# Substitutions in a minibinder against an Oceanospirillaceae universal stress protein

Target, universal stress protein from Oceanospirillaceae: MNNKYKNILIPVDLAHESSWRSALPMAVEQARNNDARLHVVTVVPNADIPAIAAHLPSGIDRHIKEEGKGNLKALVERLVPDNIITSVTVGQGRIYKEVLRIAREADADLIVMASHRPELTDYLIGANASHVMRHAQCSVLVVREKVQEKTRERTARNQQGVAS

Starting binder: MDRKERARRIVERLLEEEERKYGEISDEILSKIEAIVDYYVERTDDDDDDDDDDDGYGEEDIVFHIRHWIRVLVEFQNQ

Predicted complex (target, then binder):
């Protein structure tokens, strides 16, 4: 255990499993290996923008925040081991801006995030991951689904003594 | 293809997916969705992400925000 990281932050999109399927286990592994706190973050839209708010039901801002927190807690309960000190936070607004803001407030020294989604695009690195990498003041671990699978297979082979 | 055109195509696919999921969406709710879509698409061209705050919405942001608002508005029509 190297204790390099104290506060590890992982943003998740609760609507898209690809945003956390590989990244959340990686963040848990990093938290365990460093005896670090894990900060799990989801972002919900900002209902206060006047052009948008004009079309929304009253009370929606509180509703989406409460729903987001409940769903995030449920995800953490299901997938994060009890022995990891974990907090949940709901950001509101632009995904990458809220990730960066919450990372600063949590004194995060590592951000772990998926490389890209949604399934509507074929890009290998998504815009939110790119923005976080460009603007973060801490290390960023970008987890790719295809790279993760190749790395996992080769790592398993190498640990069994197979040379390439 | 410019950023606004690509954003609108992504939104069109998204609306098709959500309409299939929720069934028929009223014209009143569709009008509200379209106004919200226009807000985000109009802001895709303000992207100056070199040095400053990025005011433009990227594809991931557009999909994220619009999918969420569609769900909210459709749930509201069932009240």
């Amino acid at each position: 255990m190297n204790n390099k990281y104290k506060n590890i932050l992982i943003p998740v999109d609760l609507a898209h499993e690809s945003s956390w399927r590989s990244a959340l286990p990686m963040a848990v592994e990093q938290a365990r290996n460093n005896d670090a706190r894990l900060h799990v973050v989801t972002v919900v839209p900002n209902a206060d923008i006047p052009a948008i708010a004009a079309h929304l039901p009253s009370g929606i801002d509180r509703h989406i925040k409460e729903e987001g927190k409940g769903n995030l807690k449920a995800l953490v309960e299901r997938l994060v081991p009890d022995n990891i000190i974990t907090s949940v936070t709901v950001g509101q607004g632009r995904i990458y801006k809220e990730v960066l803001r919450i990372a600063r407030e949590a004194d995060a020294d590592l951000i772990v995030m998926a490389s890209h989604r949604p399934e509507l695009t074929d890009y290998l690195i998504g815009a939110n991951a790119s923005h976080v990498m460009r603007h973060a003041q801490c290390s960023v671990l970008v987890v790719r689904e295809k790279v993760q699978e190749k790395t996992r297979e080769r790592t398993a082979r190498n640990q069994q003594g197979v040379a390439s | 293809m410019d950023r606004k055109e690509r954003a609108r195509r992504i939104v069109e696919r998204l609306l098709e997916e959500e309409e299939r999921k929720y069934g028929e969406i009223s014209d009143e709710i569709l009008s509200k969705i379209e106004a919200i879509v226009d807000y985000y698409v109009e802001r895709t061209d303000d992207d100056d992400d070199d040095d400053d705050d990025d005011d433009g919405y990227g594809e991931e942001d557009i999909v994220f925000h619009i999918r969420h608002w569609i769900r909210v508005l459709v749930e509201f029509q069932n009240q």

All structures, and all gains, losses and neutral effects, are computed rather than measured.

## R13K/D54F

Binder R13, in helix 1, has no stable target contact, while loop residue D54 grazes target R94 and K97. With R13K/D54F swapped in, the binder is predicted to bind much like its parent sequence, the starting design. K13 stays off the interface and F54 only brushes target K97, so the ring probably finds little to cover. Neither substitution is kept.

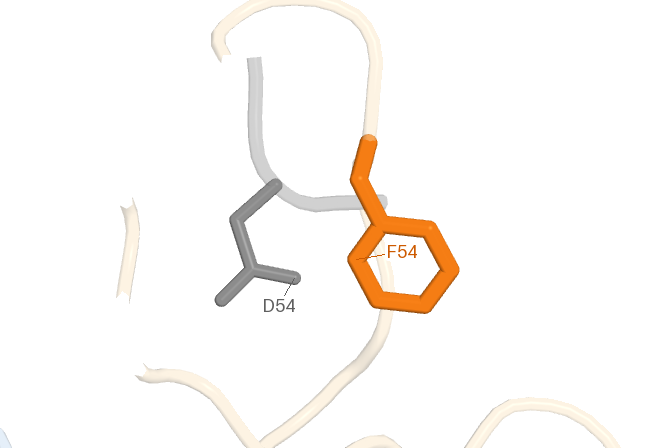
D54F, with the old binder superposed on the new pose: the old side chain is gray and the new one orange, and target residues, blue in close-ups, are too distant to appear here. Throughout, dashed lines are the polar contacts of just the one model drawn; only those that persist from model to model count as bonds in the text.

## R13A/D50Y

Binder R13 is replaced alongside loop residue D50, which lightly touches target R134. R13A/D50Y renders predicted binding neither appreciably stronger nor weaker, and is dropped. The Y50 backbone hydrogen-bonds to target R134, and binder D52 to target H135. Such bonds may be worth little in an aspartate-rich, probably flexible loop.

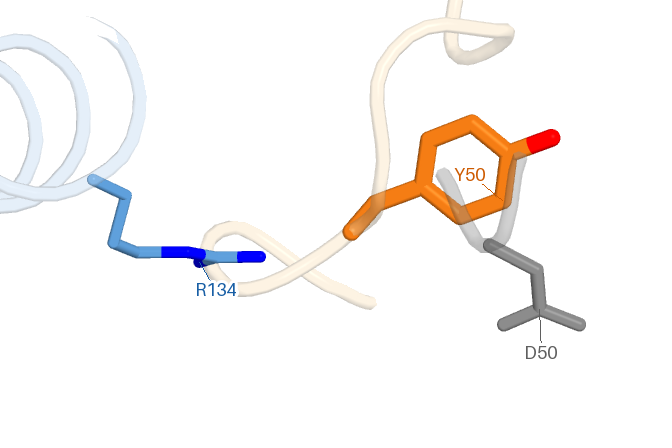
D50Y beside target R134, with the old binder superposed on the new pose.

## R13Q/D53Y

Here binder R13 changes with loop residue D53, which skims target K97. R13Q/D53Y is expected to leave binding about as it is. Neither new residue holds a target contact, which may explain the result, although binder F76 now meets target H63. The parent sequence stands.

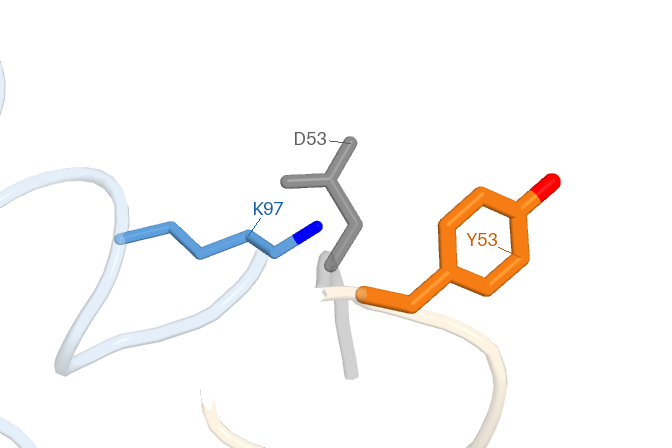
D53Y near target K97.

## K32F/A35S/E60L

In binder helix 2, K32 and A35 rest against target H55. E60, in helix 3, contacts target R117 and G126 and hydrogen-bonds to N128. With K32F/A35S/E60L, the modelled association seems to deteriorate, and the variant is discarded.

F32 contacts target H55 and L56, S35 grazes target I52, and L60 lies against target Y123 and A127. The pose shifts, separating binder I36 from target H55 and binder W69 from target N46 and I52. This disturbed packing may be the cost, but no single substitution can be blamed.

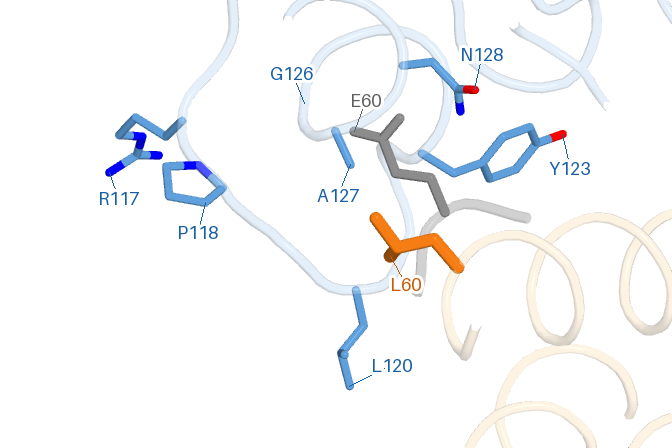
E60L among target R117, Y123, G126, A127 and N128.

## Y57Q/L73Y

Binder loop residue Y57 leans on target R94, and L73 of helix 3 on target L56. As for the effect of Y57Q/L73Y, it hurts predicted binding and is not retained. Q57 contacts target Y96 and hydrogen-bonds to H131. Y73 meets target L56 and P57 and bonds to the H55 and L56 backbone. However, the binder moves and its H65 loses a hydrogen bond to the target G93 backbone, suggesting that the new contacts come at the expense of overall fit.

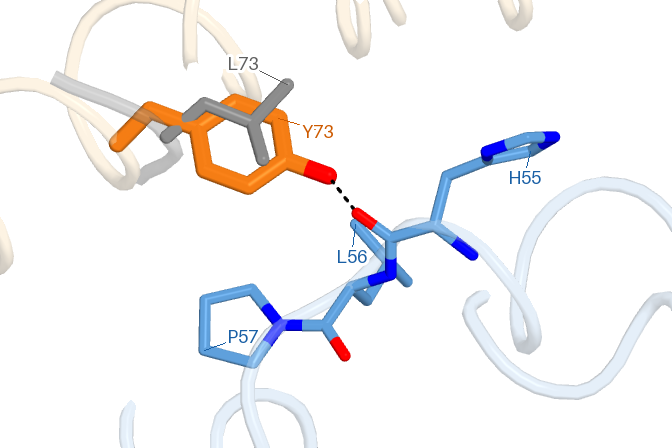
L73Y beside target H55, L56 and P57.

## W69S/L73F

Binder W69, in helix 3, sits among target P45, N46, A47, I52, L56 and I64, while binder L73 also touches L56. Swapping in W69S/L73F gives a far weaker predicted binder, which is discarded. No reliable pose emerges, so the new contacts are unknown. Serine plausibly leaves a largely hydrophobic pocket empty, although L73F may contribute.

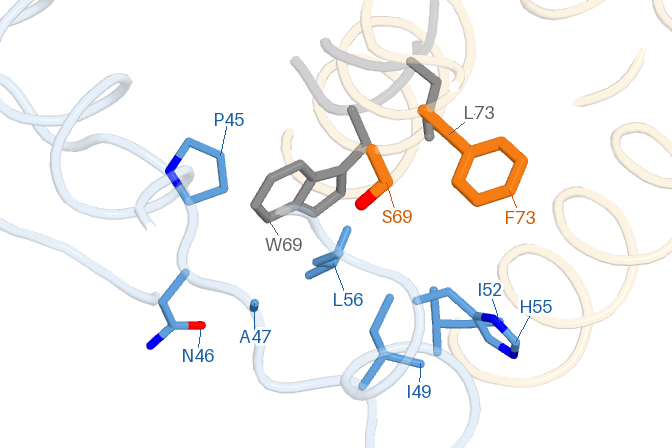
W69S/L73F with target residues including P45, A47, I52 and L56.

## D55N/V63T/L73V

Binder loop residue D55 grazes target R94; in helix 3, V63 has no lasting target contact and L73 rests on target L56. D55N/V63T/L73V renders the binder less potent in predicted binding, and is dropped. N55 and T63 engage the target no more than their predecessors, whereas V73 scarcely reaches L56. The shorter side chain is a likely cause, though both β-branched replacements could also destabilize the helix.

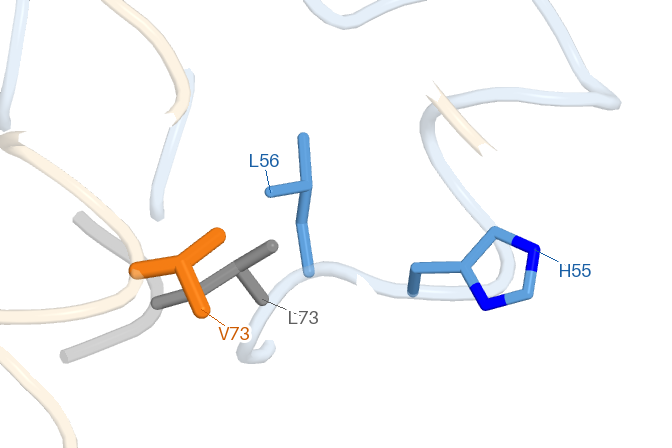
L73V beside target H55 and L56.

## F64H/W69F

In binder helix 3, F64 contacts target V43, V44, P45 and I95, and W69 occupies the pocket around target I52 and L56. F64H/W69F is expected to improve binding greatly, and the variant becomes the parent sequence.

H64 still touches target I95 and adds a hydrogen bond to the V43 backbone. F69 retains the tryptophan's partners except for polar target N46. Binder I36 now reaches target L56, binder H65 settles against target G93, and binder D61 exchanges its salt bridge with target R94 for a bond to the I95 backbone. Smaller rings may let the helix seat better, with histidine satisfying a backbone group that phenylalanine cannot. Their separate contributions are unresolved.

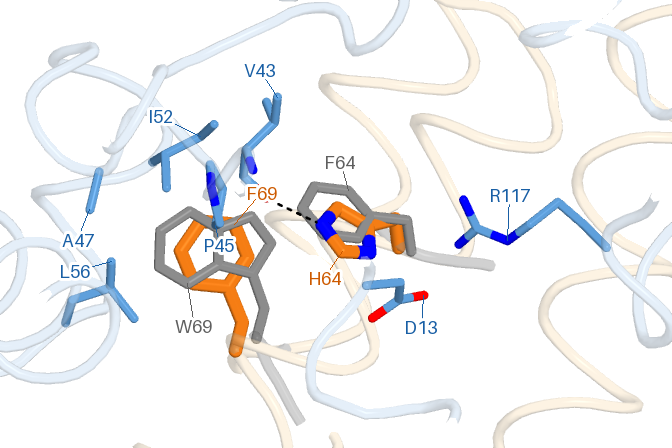
F64H/W69F with target residues including V43, P45, I52 and L56.

## H65Q/E75R

In binder helix 3, H65 contacts target P45 and G93 and bonds to the G93 backbone, while E75 lies near the like-charged target E67. With H65Q/E75R, the computed association seems to deteriorate sharply, so the parent sequence stays.

Q65 keeps the hydrogen bond but loses the packing against G93. R75 pairs with target E67 as binder R71 loses that salt bridge, and binder I36 leaves target L56. A merely relocated salt bridge and looser packing may explain the decline, even though binder D61 regains its bridge to target R94.

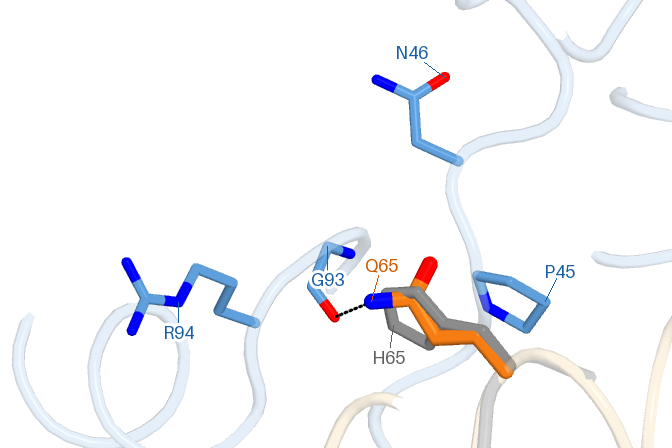
H65Q among target P45, N46, G93 and R94.

## R67Q/L73R

Binder R67 and L73, both in helix 3, lie against target H16 and L56, respectively. Taken together, R67Q/L73R hurts predicted binding severely and is discarded. The complex cannot be modelled with confidence. Placing a charge beside hydrophobic L56 is a plausible penalty, but an effect of R67Q cannot be excluded.

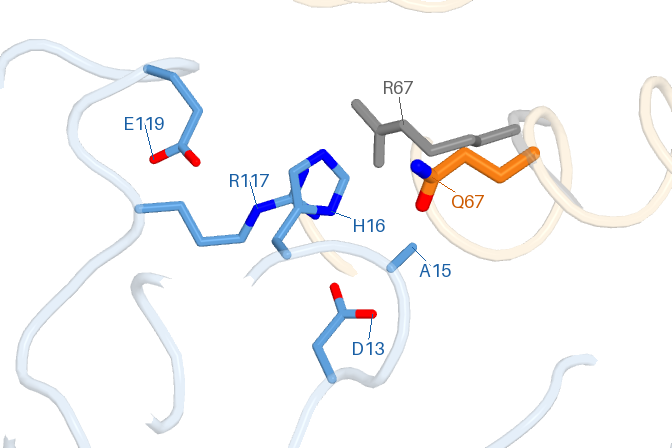
R67Q with target residues including D13, H16 and R117.

## H68Y/F69V

Binder H68, in helix 3, touches target P45, and neighboring F69 fills the hydrophobic pocket. With H68Y/F69V swapped in, the binder ends up weaker in the prediction, and the pair is dropped. Y68 spreads across target V44, P45 and I64, but V69 only brushes target L56. The vacated pocket probably outweighs anything tyrosine adds.

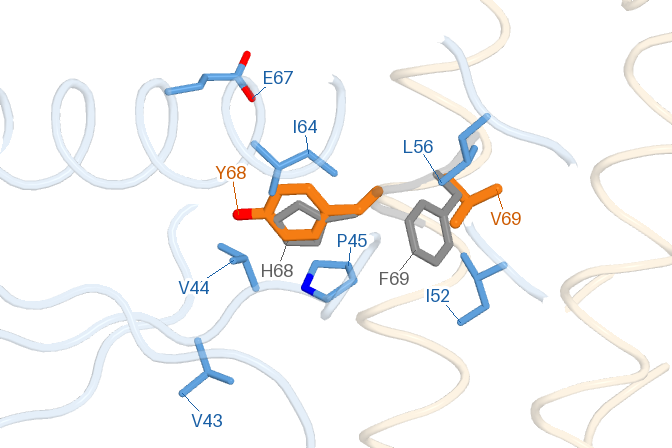
H68Y/F69V among target V44, P45, I52, L56 and I64.

## I36M/D54Q/Y57H

Binder I36, in helix 2, contacts target I52, H55 and L56. In the loop, Y57 and the D54 backbone engage target R94. I36M/D54Q/Y57H renders predicted binding about equally strong, and is not kept. M36 loses L56, while Q54 and H57 preserve the R94 contacts and binder D61 gains a hydrogen bond to target N128. These small changes may balance.

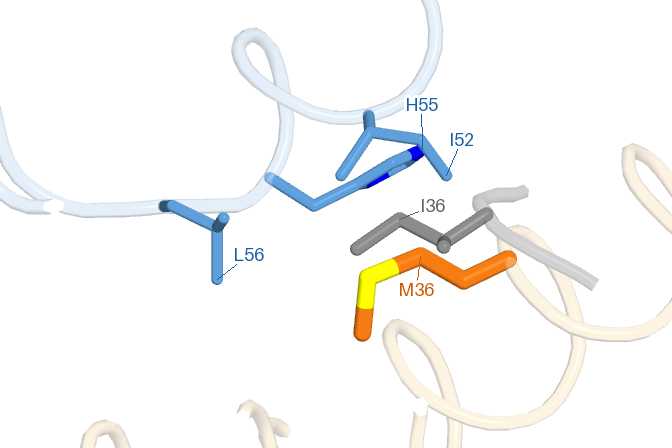
I36M beside target I52, H55 and L56.

## E17R/E60F

Binder E17, in helix 1, is off the interface; E60 lies against target G126 and A127 and hydrogen-bonds to A127 and N128. E17R/E60F is expected to leave binding essentially unchanged, so the parent sequence remains. R17 finds no stable partner, and F60 rests on target I95. Hydrophobic burial may compensate for the lost hydrogen bonds.

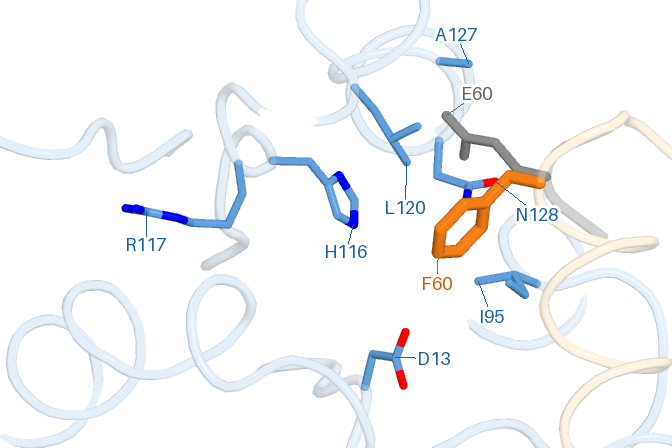
E60F with target residues including I95, A127 and N128.

## K32N/G56T/H68Y

Binder K32 touches target H55, the backbone of loop residue G56 bonds to target R94, and H68 contacts target P45. With K32N/G56T/H68Y, the modelled association seems to improve, and this variant becomes the parent sequence.

N32 stays on H55, T56 adds a side-chain hydrogen bond to R94, and Y68 covers target V44, P45 and I64. Binder D61 recovers its R94 salt bridge, while binder D54 and Y57 lose their R94 contacts. Tyrosine's broader packing may pay off with F69 present, although no variant isolates it.

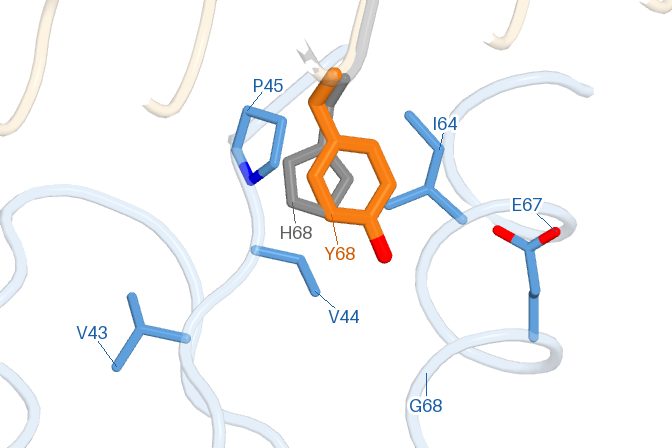
H68Y with target residues including V44, P45 and I64.

## N32R/A35G/D51S

Binder N32 and A35 rest on target H55, and loop residue D51 skims target R94, Y96 and K97. As a set, N32R/A35G/D51S does not appreciably change predicted binding and is not adopted. R32 bonds to the target H55 backbone and reaches P57, the S51 backbone bonds to target K97, and G35 nearly loses H55. Glycine's poorer packing and low helix propensity may offset the additions.

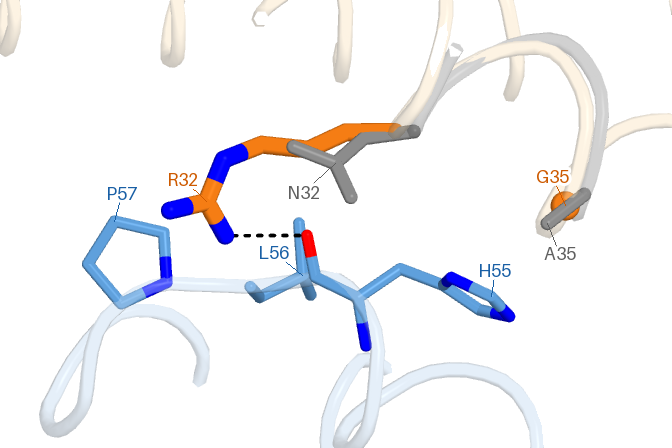
N32R/A35G beside target H55, L56 and P57.

## H64Y/R71N

In binder helix 3, H64 bonds to the target V43 backbone and touches I95, while R71 pairs with target E67. Swapping in H64Y/R71N yields a weaker predicted binder, which is discarded. Y64 preserves the histidine's contacts and adds target D13, whereas N71 loses touch with the target. The missing salt bridge is the simplest explanation, though the larger ring may also matter.

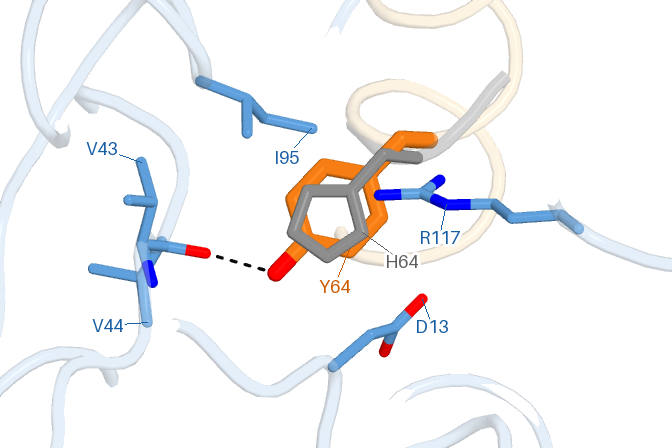
H64Y with target residues including D13, V43 and I95.

## Final design and preferences of the target

The best design combines F64H/W69F with K32N/G56T/H68Y. It is predicted to bind far better than the start, with a confidently modelled interface.

Final binder: MDRKERARRIVERLLEEEERKYGEISDEILSNIEAIVDYYVERTDDDDDDDDDDDTYGEEDIVHHIRYFIRVLVEFQNQ

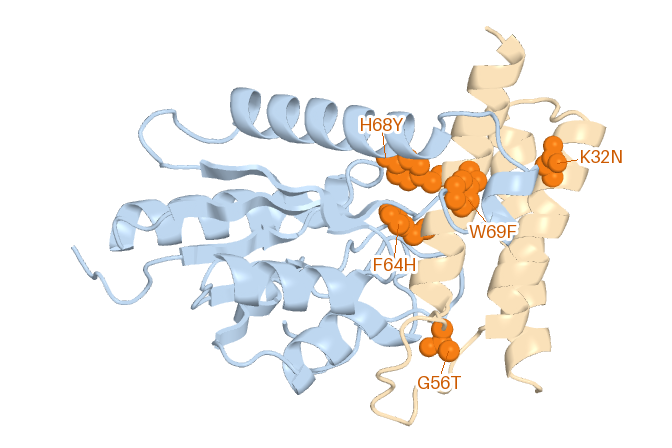
The final complex, with the target pale blue, the binder pale orange and the K32N/G56T/F64H/H68Y/W69F side chains as orange spheres.

The predictions favor an interface carried by binder helix 3, although every preference is inferred from combined substitutions. Position 69 suits phenylalanine, filling the pocket of target P45, A47, I52, L56 and I64, with tyrosine alongside at 68. Histidines at 64 and 65 combine packing with hydrogen bonds to the target backbone at V43 and G93. Leucine at 73 covers target L56, and arginine at 71 pairs with target E67. Binder I36, Y39 and Y40 add hydrophobic support around target I52, while polar T56 and acidic D61 engage target R94.

The predictions disfavor small residues at binder position 69, replacement of L73, loss of the R71 salt bridge and changes that shift the pose. The substitutions tried in helix 1 and at loop positions 50 to 54 offer no evident gain.